The target was a DUF304 domain-containing protein from Tsukamurella.

Target sequence: MSDLSWPAARIVGRTAIRGYLELGDSHLRFRPAGLAAKMQGAPFAVQLRHLAGAGVVETTGLLRRGKHRLCVTLGDASEQVFDVSRPDEVAAAIRERIPGGAA

Starting nanobody, numbered sequentially along the chain: QVQLQESGGGLVQPGGSLRLSCAASGSTSSINLIGWYRQVPGKERELVATITRRGITNFADSARGRFTISRGNAKNTVYLQMNNLKPEDTAVYYCWSVTWGKYLSKTWGQGTQVTVSS

Predicted complex (target, then binder):
Amino acid sequence: MSDLSWPAARIVGRTAIRGYLELGDSHLRFRPAGLAAKMQGAPFAVQLRHLAGAGVVETTGLLRRGKHRLCVTLGDASEQVFDVSRPDEVAAAIRERIPGGAA
Amino acid sequence: QVQLQESGGGLVQPGGSLRLSCAASGSTSSINLIGWYRQVPGKERELVATITRRGITNFADSARGRFTISRGNAKNTVYLQMNNLKPEDTAVYYCWSVTWGKYLSKTWGQGTQVTVSS
């Protein structure tokens, strides 16, 4: 009963796919919004146990100005990057649900 | 804030074994992911193996079945056990970690040479 959802854009190369980032008890999911995004079939889901961490990264934005985005790191060292409001708060929420304990 | 020091590289014959060590120091409680990359001259670094804070391991296809990754008792040391080594495993091996704080950051060790040659 504690699912969280945020409007977000998933950053893939130079493409931003609008949708919603959803955090449940066991998964982090991205659900694309809009007709074209849904037809492209670009949803994303990962079990929280497979995340290594979540945090804020700075990426190049318009006019080379830095932009703060949410980055989640998976256990295979791959990364998923999202444009979302208050990425530090979203990252903290995700980190709280990653199964913790001694690694 | 995290420092990584590799050791254990060297020269070994094909079919042999080698154990690499990575000692982490500094803010080690902030390490989210730690593991090993390798680099052949003129190529980009490629992932070999990782281990998460929770102990979940991942391996590149070239390493699966031959290499294992583990943490020491104090959990500040990570080991890469390399068995059945082949000439194509020759590379500089780097310890690598992801840490978090206000921002995610990545840290590299200095590298240790592994040479597999008859």
């Amino acid at each position: 009963m504690s699912d969280l959802s945020w409007p977000a854009a998933r950053i893939v190369g130079r493409t931003a796919i609008r949708g919603y980032l959803e955090l449940g008890d066991s998964h982090l999911r991205f659900r694309p919004a809009g007709l074209a995004a849904k037809m492209q079939g670009a949803p994303f889901a990962v079990q929280l146990r497979h995340l290594a961490g979540a945090g804020v990264v700075e990426t190049t934005g318009l006019l080379r100005r830095g932009k703060h985005r949410l980055c989640v790191t998976l256990g295979d060292a791959s990364e998923q990057v999202f444009d979302v409001s208050r990425p530090d708060e979203v990252a903290a929420a995700i980190r709280e649900r990653i199964p913790g304990g001694a690694a | 804030q995290v420092q990584l020091q590799e050791s254990g590289g060297g020269l070994v014959q094909p079919g042999g074994s080698l154990r690499l060590s990575c000692a982490a120091s500094g803010s080690t409680s902030s390490i989210n992911l730690i593991g090993w990359y390798r680099q052949v001259p003129g190529k980009e670094r490629e992932l070999v193996a990782t281990i998460t804070r929770r102990g979940i391991t991942n391996f590149a296809d070239s390493a699966r079945g031959r290499f294992t990754i583990s943490r020491g008792n104090a959990k500040n040391t990570v080991y890469l056990q390399m068995n059945n080594l082949k000439p194509e495993d020759t590379a500089v091996y780097y310890c690598w970690s992801v840490t978090w704080g206000k921002y995610l950051s990545k840290t590299w060790g200095q590298g240790t040479q592994v040479t597999v040659s008859s």

Every gain, loss or lack of change described here, like every structure, was estimated by computation rather than measured.

## Variant 1: position 33

With valine in place of Leu33 in the binder's CDR1, the design underperformed the starting baseline in silico by a wide margin. Leucine had rested against target Ala52, Gly75 and Ala77, whereas the variant had no reliable predicted placement. The shorter, β-branched valine may have been unable to cover this patch of small residues.

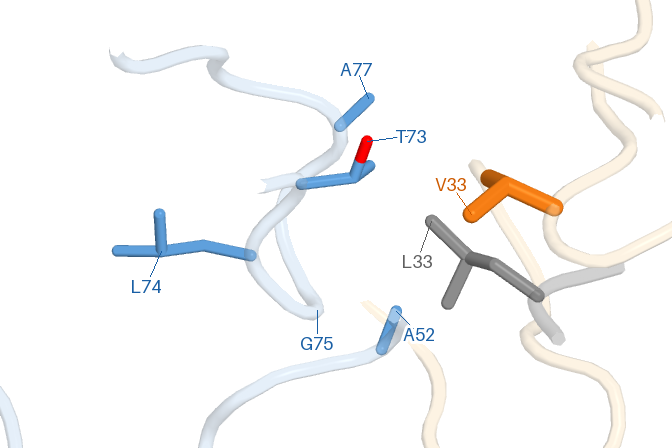
Valine (orange) in place of Leu33 (gray), with target residues including Ala52, Gly75 and Ala77 in blue. The close-ups each come from a single predicted structure, whose polar contacts are dashed; some don't hold up in repeat predictions, and the text doesn't count them.

## Variant 2: position 104

Arginine in place of Leu104, in CDR3, outperformed the baseline in silico and was carried forward. Leucine had lain against target Gly55, Val57 and Cys71. Arginine kept the Val57 contact and formed a salt bridge with target Glu79. Elsewhere, binder Asn32 gained a hydrogen bond to the backbone of target Ala52, and binder Trp100 met target Val57 and Cys71. The charge pairing, these neighbouring adjustments or both could have helped.

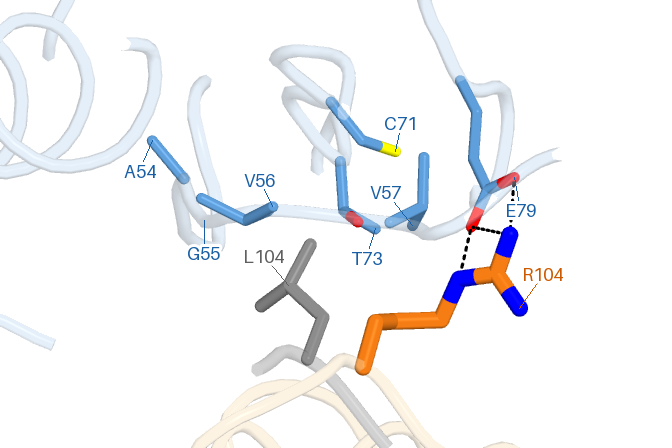
Arginine in place of Leu104, with target Gly55, Val57, Cys71 and Glu79.

## Variant 3: positions 33 and 104

This variant combined threonine in place of Leu33 with tryptophan in place of Arg104, and it underperformed heavily in silico. No dependable complex emerged. Threonine offered less nonpolar surface for the patch around target Ala52, and tryptophan had no charge to pair with target Glu79, but their effects could not be separated.

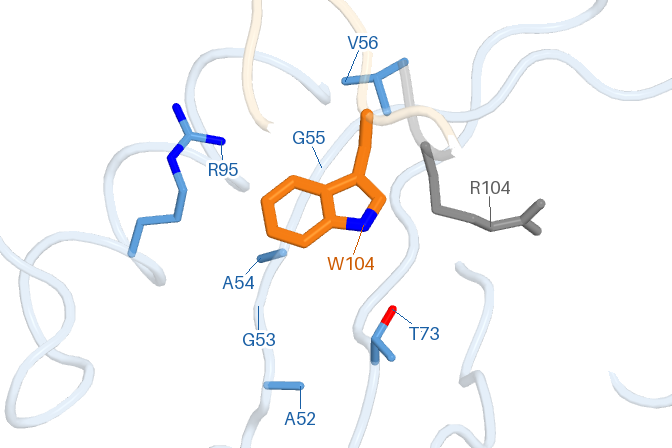
Tryptophan in place of Arg104, with target Ala54, Gly55, Val56 and Arg95.

## Variant 4: positions 103 and 104

Isoleucine in place of Tyr103, together with histidine in place of Arg104, greatly underperformed the baseline in silico. Tyrosine had packed against target Val56, which isoleucine only grazed. Histidine stayed against target Val57, made a backbone-to-backbone hydrogen bond with target Val56, and met target Glu79 through a hydrogen bond instead of a salt bridge. Binder Asn32 lost its bond to target Ala52, and binder Trp100 left target Val57. The new bonds apparently did not offset these losses.

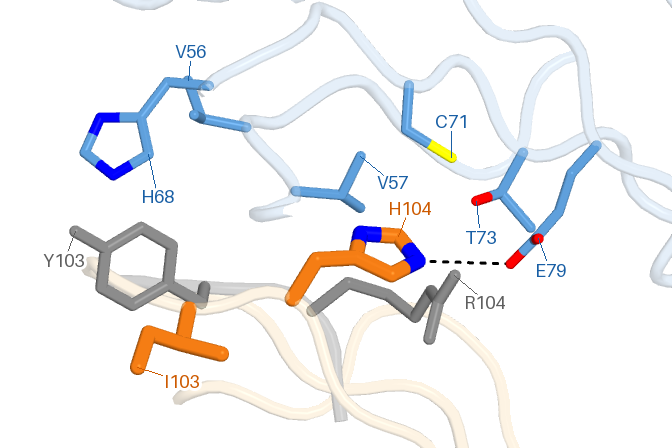
Histidine in place of Arg104 and isoleucine in place of Tyr103, with target Val56, Val57 and Glu79.

## Variant 5: positions 50 and 53

CDR2 received asparagine in place of Thr50 and proline in place of Arg53. In silico, the pair underperformed severely. Threonine had hydrogen-bonded to the backbone of target Gly75, while arginine had only brushed target Ala102 and Ala103. The variant could not be placed with confidence, perhaps because asparagine disturbed that bond or proline constrained the loop.

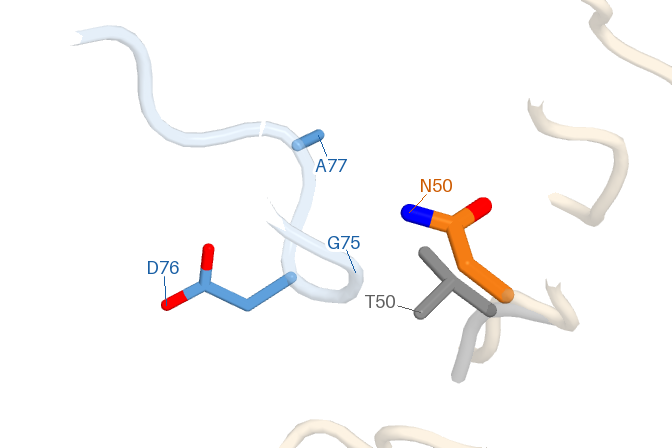
Asparagine in place of Thr50, with target Gly75, Asp76 and Ala77.

## Variant 6: positions 32 and 99

With aspartate in place of Asn32 and valine in place of Thr99, the design outperformed the baseline in silico, and both substitutions were kept. Aspartate gave up asparagine's hydrogen bond to the backbone of target Ala52, and position 99 had no lasting target contact before or after. Binder Trp100 gained a hydrogen bond to target Thr73, and binder Arg104 added packing against target Glu79, although binder Tyr103 loosened from target Val56. The substituted residues' own contacts did not explain the gain.

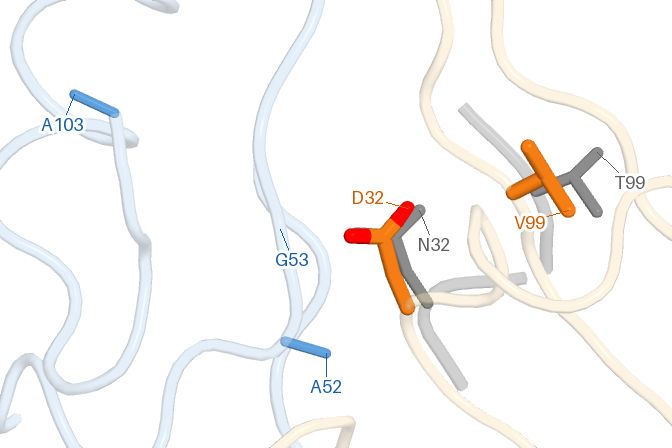
Aspartate in place of Asn32 and valine in place of Thr99, with target Ala52, Gly53 and Ala103.

## Variant 7: positions 32 and 33

Tyrosine in place of Asp32 came with phenylalanine in place of Leu33, and the result underperformed sharply in silico. Aspartate's light touch on target Ala52 and leucine's packing there gave way to an uncertain binding arrangement. Two adjacent aromatic rings may have been too bulky, though neither was tested alone.

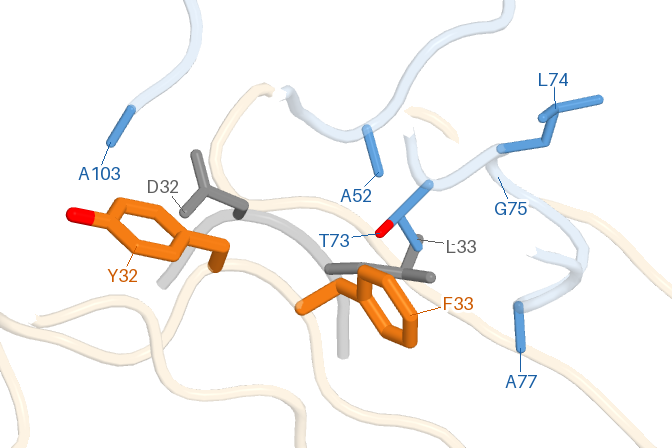
Phenylalanine in place of Leu33 and tyrosine in place of Asp32, with target Ala52, Gly75 and Ala77.

## Variant 8: positions 103 and 104

The variant carrying phenylalanine in place of Tyr103 and proline in place of Arg104 underperformed in silico by a large margin. Tyrosine had skimmed target Val56, while phenylalanine made no persistent contact. Proline only grazed that valine, losing arginine's packing against target Val57 and Glu79 along with the salt bridge. Binder Trp100 traded packing at target Val56 for Thr73. Proline's rigid ring and lack of a backbone NH may have been ill suited to lying beside a target strand.

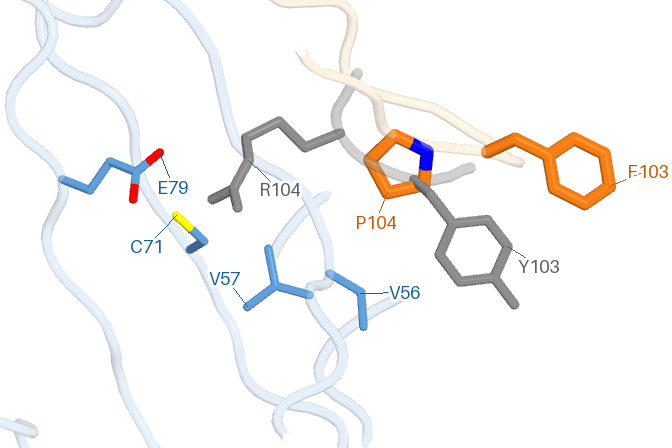
Proline in place of Arg104 and phenylalanine in place of Tyr103, with target Val56, Val57 and Glu79.

## Variant 9: position 33

Arginine in place of Leu33 strongly underperformed in silico. Leucine's contacts with target Ala52, Gly75 and Ala77 had no trustworthy counterpart, because the variant's placement was uncertain. Burying a charge against these uncharged residues would be costly. Taken with the valine result, this suggested that the site required both leucine's shape and its nonpolar character.

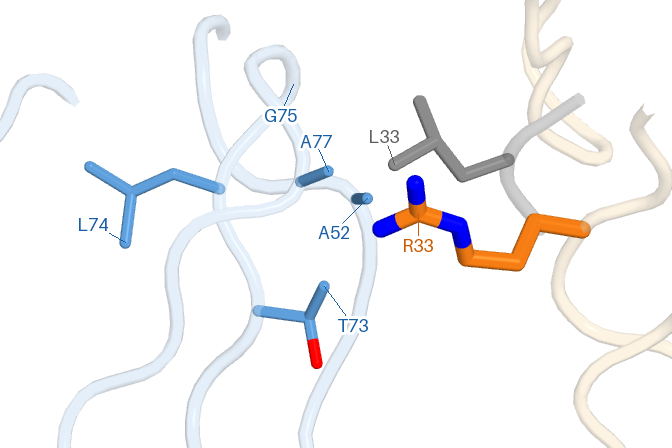
Arginine in place of Leu33, with target Ala52, Gly75 and Ala77.

## Variant 10: positions 52 and 54

Glycine in place of Thr52 and aspartate in place of Arg54 together underperformed the baseline in silico. Glycine lost threonine's packing against target Ala52. Arginine had leaned on target Pro99 and bonded to its backbone, despite sitting near the like charge of target Arg49, and aspartate scarcely reached either residue. Binder Tyr103 regained its packing against target Val56, but the lost contacts seemingly outweighed this and any relief of repulsion.

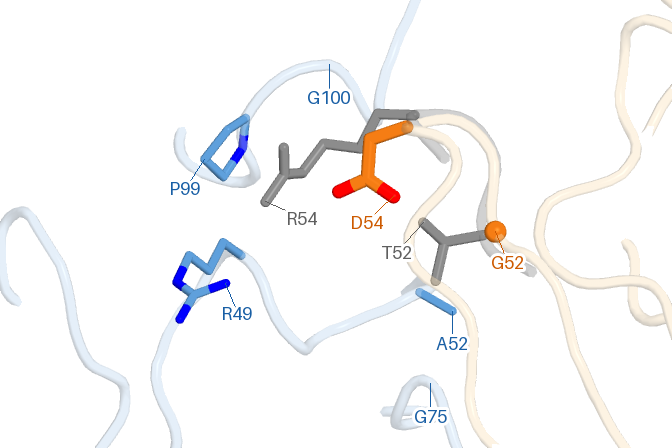
Aspartate in place of Arg54 and glycine in place of Thr52, with target Arg49, Ala52 and Pro99.

## Variant 11: positions 54 and 104

A design with glycine in place of Arg54 and asparagine in place of Arg104 underperformed in silico. Glycine exchanged arginine's hold on target Pro99 for faint contact with Pro99 and Gly100. Asparagine lost the salt bridge and only skirted target Val57 and Glu79, while binder Trp100 came away from target Val56. Either substitution could have been responsible.

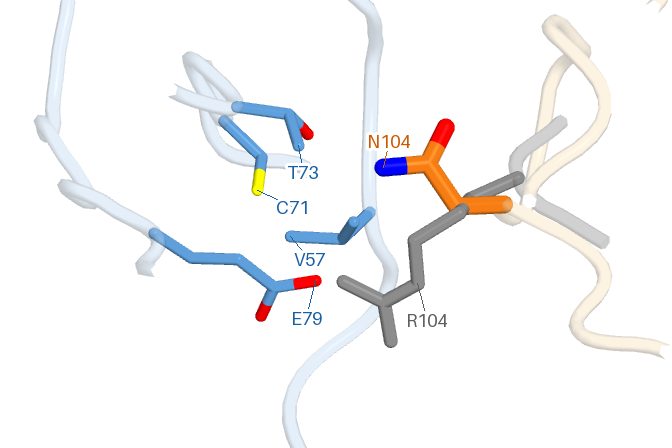
Asparagine in place of Arg104, with target Val57, Cys71 and Glu79.

## Variant 12: position 50

On its own, lysine in place of Thr50 underperformed the baseline drastically in silico. No convincing complex was predicted. A long, charged side chain probably could not fit where the compact threonine had hydrogen-bonded to the backbone of target Gly75.

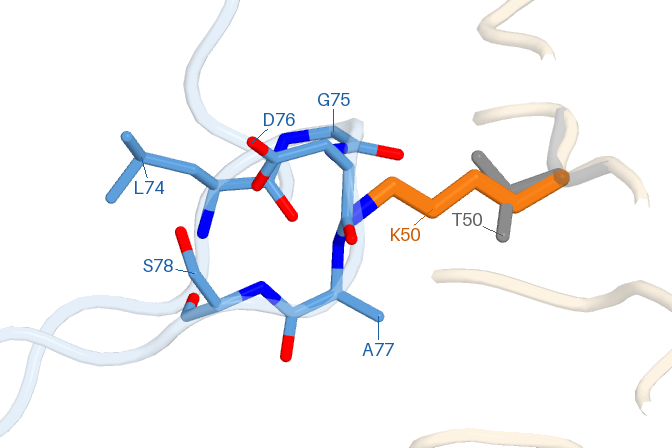
Lysine in place of Thr50, laid onto the earlier design's pose, with target Gly75, Asp76 and Ala77.

## Variant 13: positions 54 and 56

Glycine in place of Arg54, paired with valine in place of Ile56, outperformed in silico and gave the new baseline. Glycine lost the packing and hydrogen bond at target Pro99, but also removed a positive charge from beside target Arg49. Valine, like isoleucine, made only glancing contact with target Arg49 and His50. Reduced repulsion was a plausible cause, though neither substitution was isolated. Since variant 11 shared the glycine, its decline now seemed more likely to have come from binder Asn104.

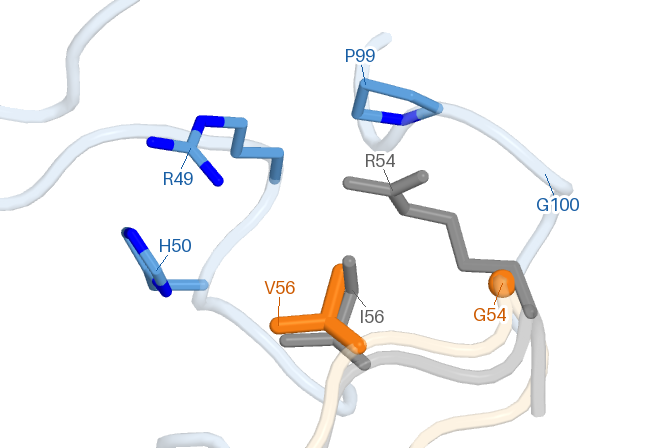
Glycine in place of Arg54 and valine in place of Ile56, with target Arg49, His50 and Pro99.

## Variant 14: position 104

Threonine in place of Arg104 outperformed the baseline in silico and was retained. Arginine's packing against target Val57 and Glu79, and its salt bridge, were replaced by a hydrogen bond between the backbones of threonine and target Val56. Binder Asp32 settled against target Ala52 and Gly53 and formed a salt bridge with target Arg95, while binder Trp100 left target Gly53, Ala54 and Gly55.

A charge at position 104 was thus dispensable. The smaller residue may have let the loops seat differently. Histidine had made the same backbone bond in variant 4, so that bond alone did not guarantee a gain.

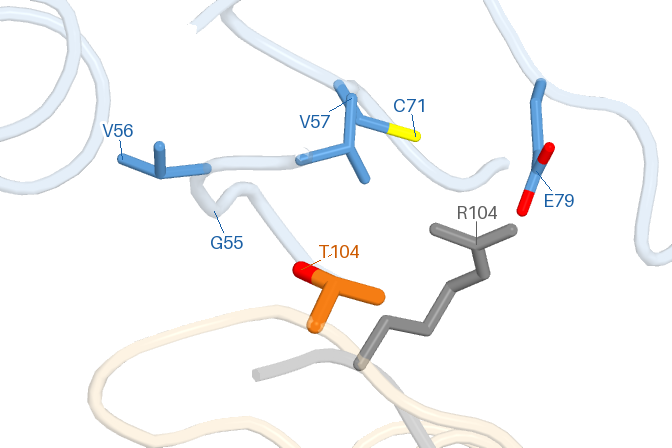
Threonine in place of Arg104, with target Val56, Val57 and Glu79.

## Variant 15: positions 32 and 103

With lysine in place of Asp32 and serine in place of Tyr103, the variant underperformed steeply in silico. Lysine packed against and hydrogen-bonded to target Thr73, forfeiting aspartate's salt bridge with target Arg95. In the baseline, tyrosine now spanned target Val56, Val57, Glu58 and His68 and hydrogen-bonded to that histidine, whereas serine merely brushed Val57. Binder Leu47 also lost target Ala77, and binder Arg53 left target Gly101 and Arg95. Charge reversal and removal of the ring were both plausible causes.

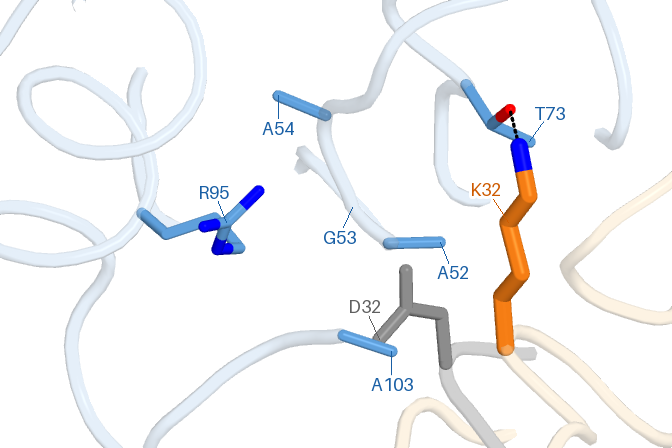
Lysine in place of Asp32, with target Ala52, Thr73 and Arg95.

## Variant 16: positions 32 and 103

Glutamine in place of both Asp32 and Tyr103 underperformed the baseline in silico. Binder Gln32 stayed against target Gly53 and bonded to the backbone of target Ala54, but lacked the salt bridge. Binder Gln103 replaced tyrosine's broad packing with a hydrogen bond to the backbone of target Glu58. These bonds may have compensated in part for the lost charge and ring.

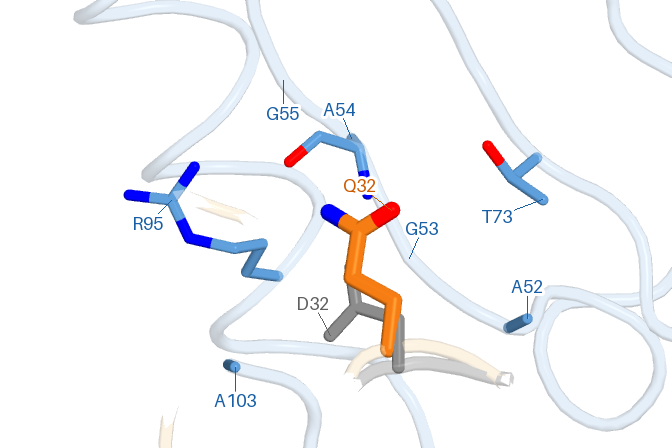
Glutamine in place of Asp32, with target Gly53, Ala54 and Arg95.

## The resulting design

Variant 14 was the best overall. It far outperformed the starting nanobody in silico, and its interface was predicted with confidence. It carried aspartate in place of Asn32, glycine in place of Arg54, valine in place of Ile56, valine in place of Thr99 and threonine in place of Leu104.

Final sequence: QVQLQESGGGLVQPGGSLRLSCAASGSTSSIDLIGWYRQVPGKERELVATITRGGVTNFADSARGRFTISRGNAKNTVYLQMNNLKPEDTAVYYCWSVVWGKYTSKTWGQGTQVTVSS

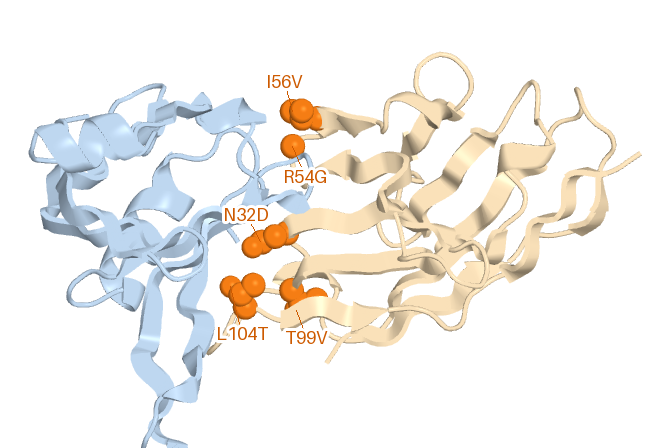
The whole final complex, with the target in pale blue, the binder in pale orange and the side chains that differ from the start as orange spheres.

## What the predictions favored

The predictions favored a close fit around target Ala52, Gly75 and Ala77, supplied by a nonpolar leucine at binder position 33 and a compact, hydrogen-bonding threonine at 50. Binder Leu47, Thr52, Asn58 and Trp96 also contacted this patch. Along the target strand bearing Val56, the preferred binder residues were a broad, hydrogen-bonding tyrosine at 103 and a small threonine with a backbone free to pair at 104.

Complementary charges completed the modelled interface, with binder Asp32 facing target Arg95 and the unvaried binder Lys106 facing target Glu79. A small, neutral residue at binder position 54 appeared to suit the region near target Arg49, although the evidence for positions 32, 54 and 103 came only from paired substitutions.

The clearest things to avoid were a shorter or positively charged side chain at 33 and a long, charged one at 50. Less directly, the predictions argued against aromatic bulk at 32 and 33, a positive charge at 32, proline at 53 or 104, and loss of the tyrosine at 103.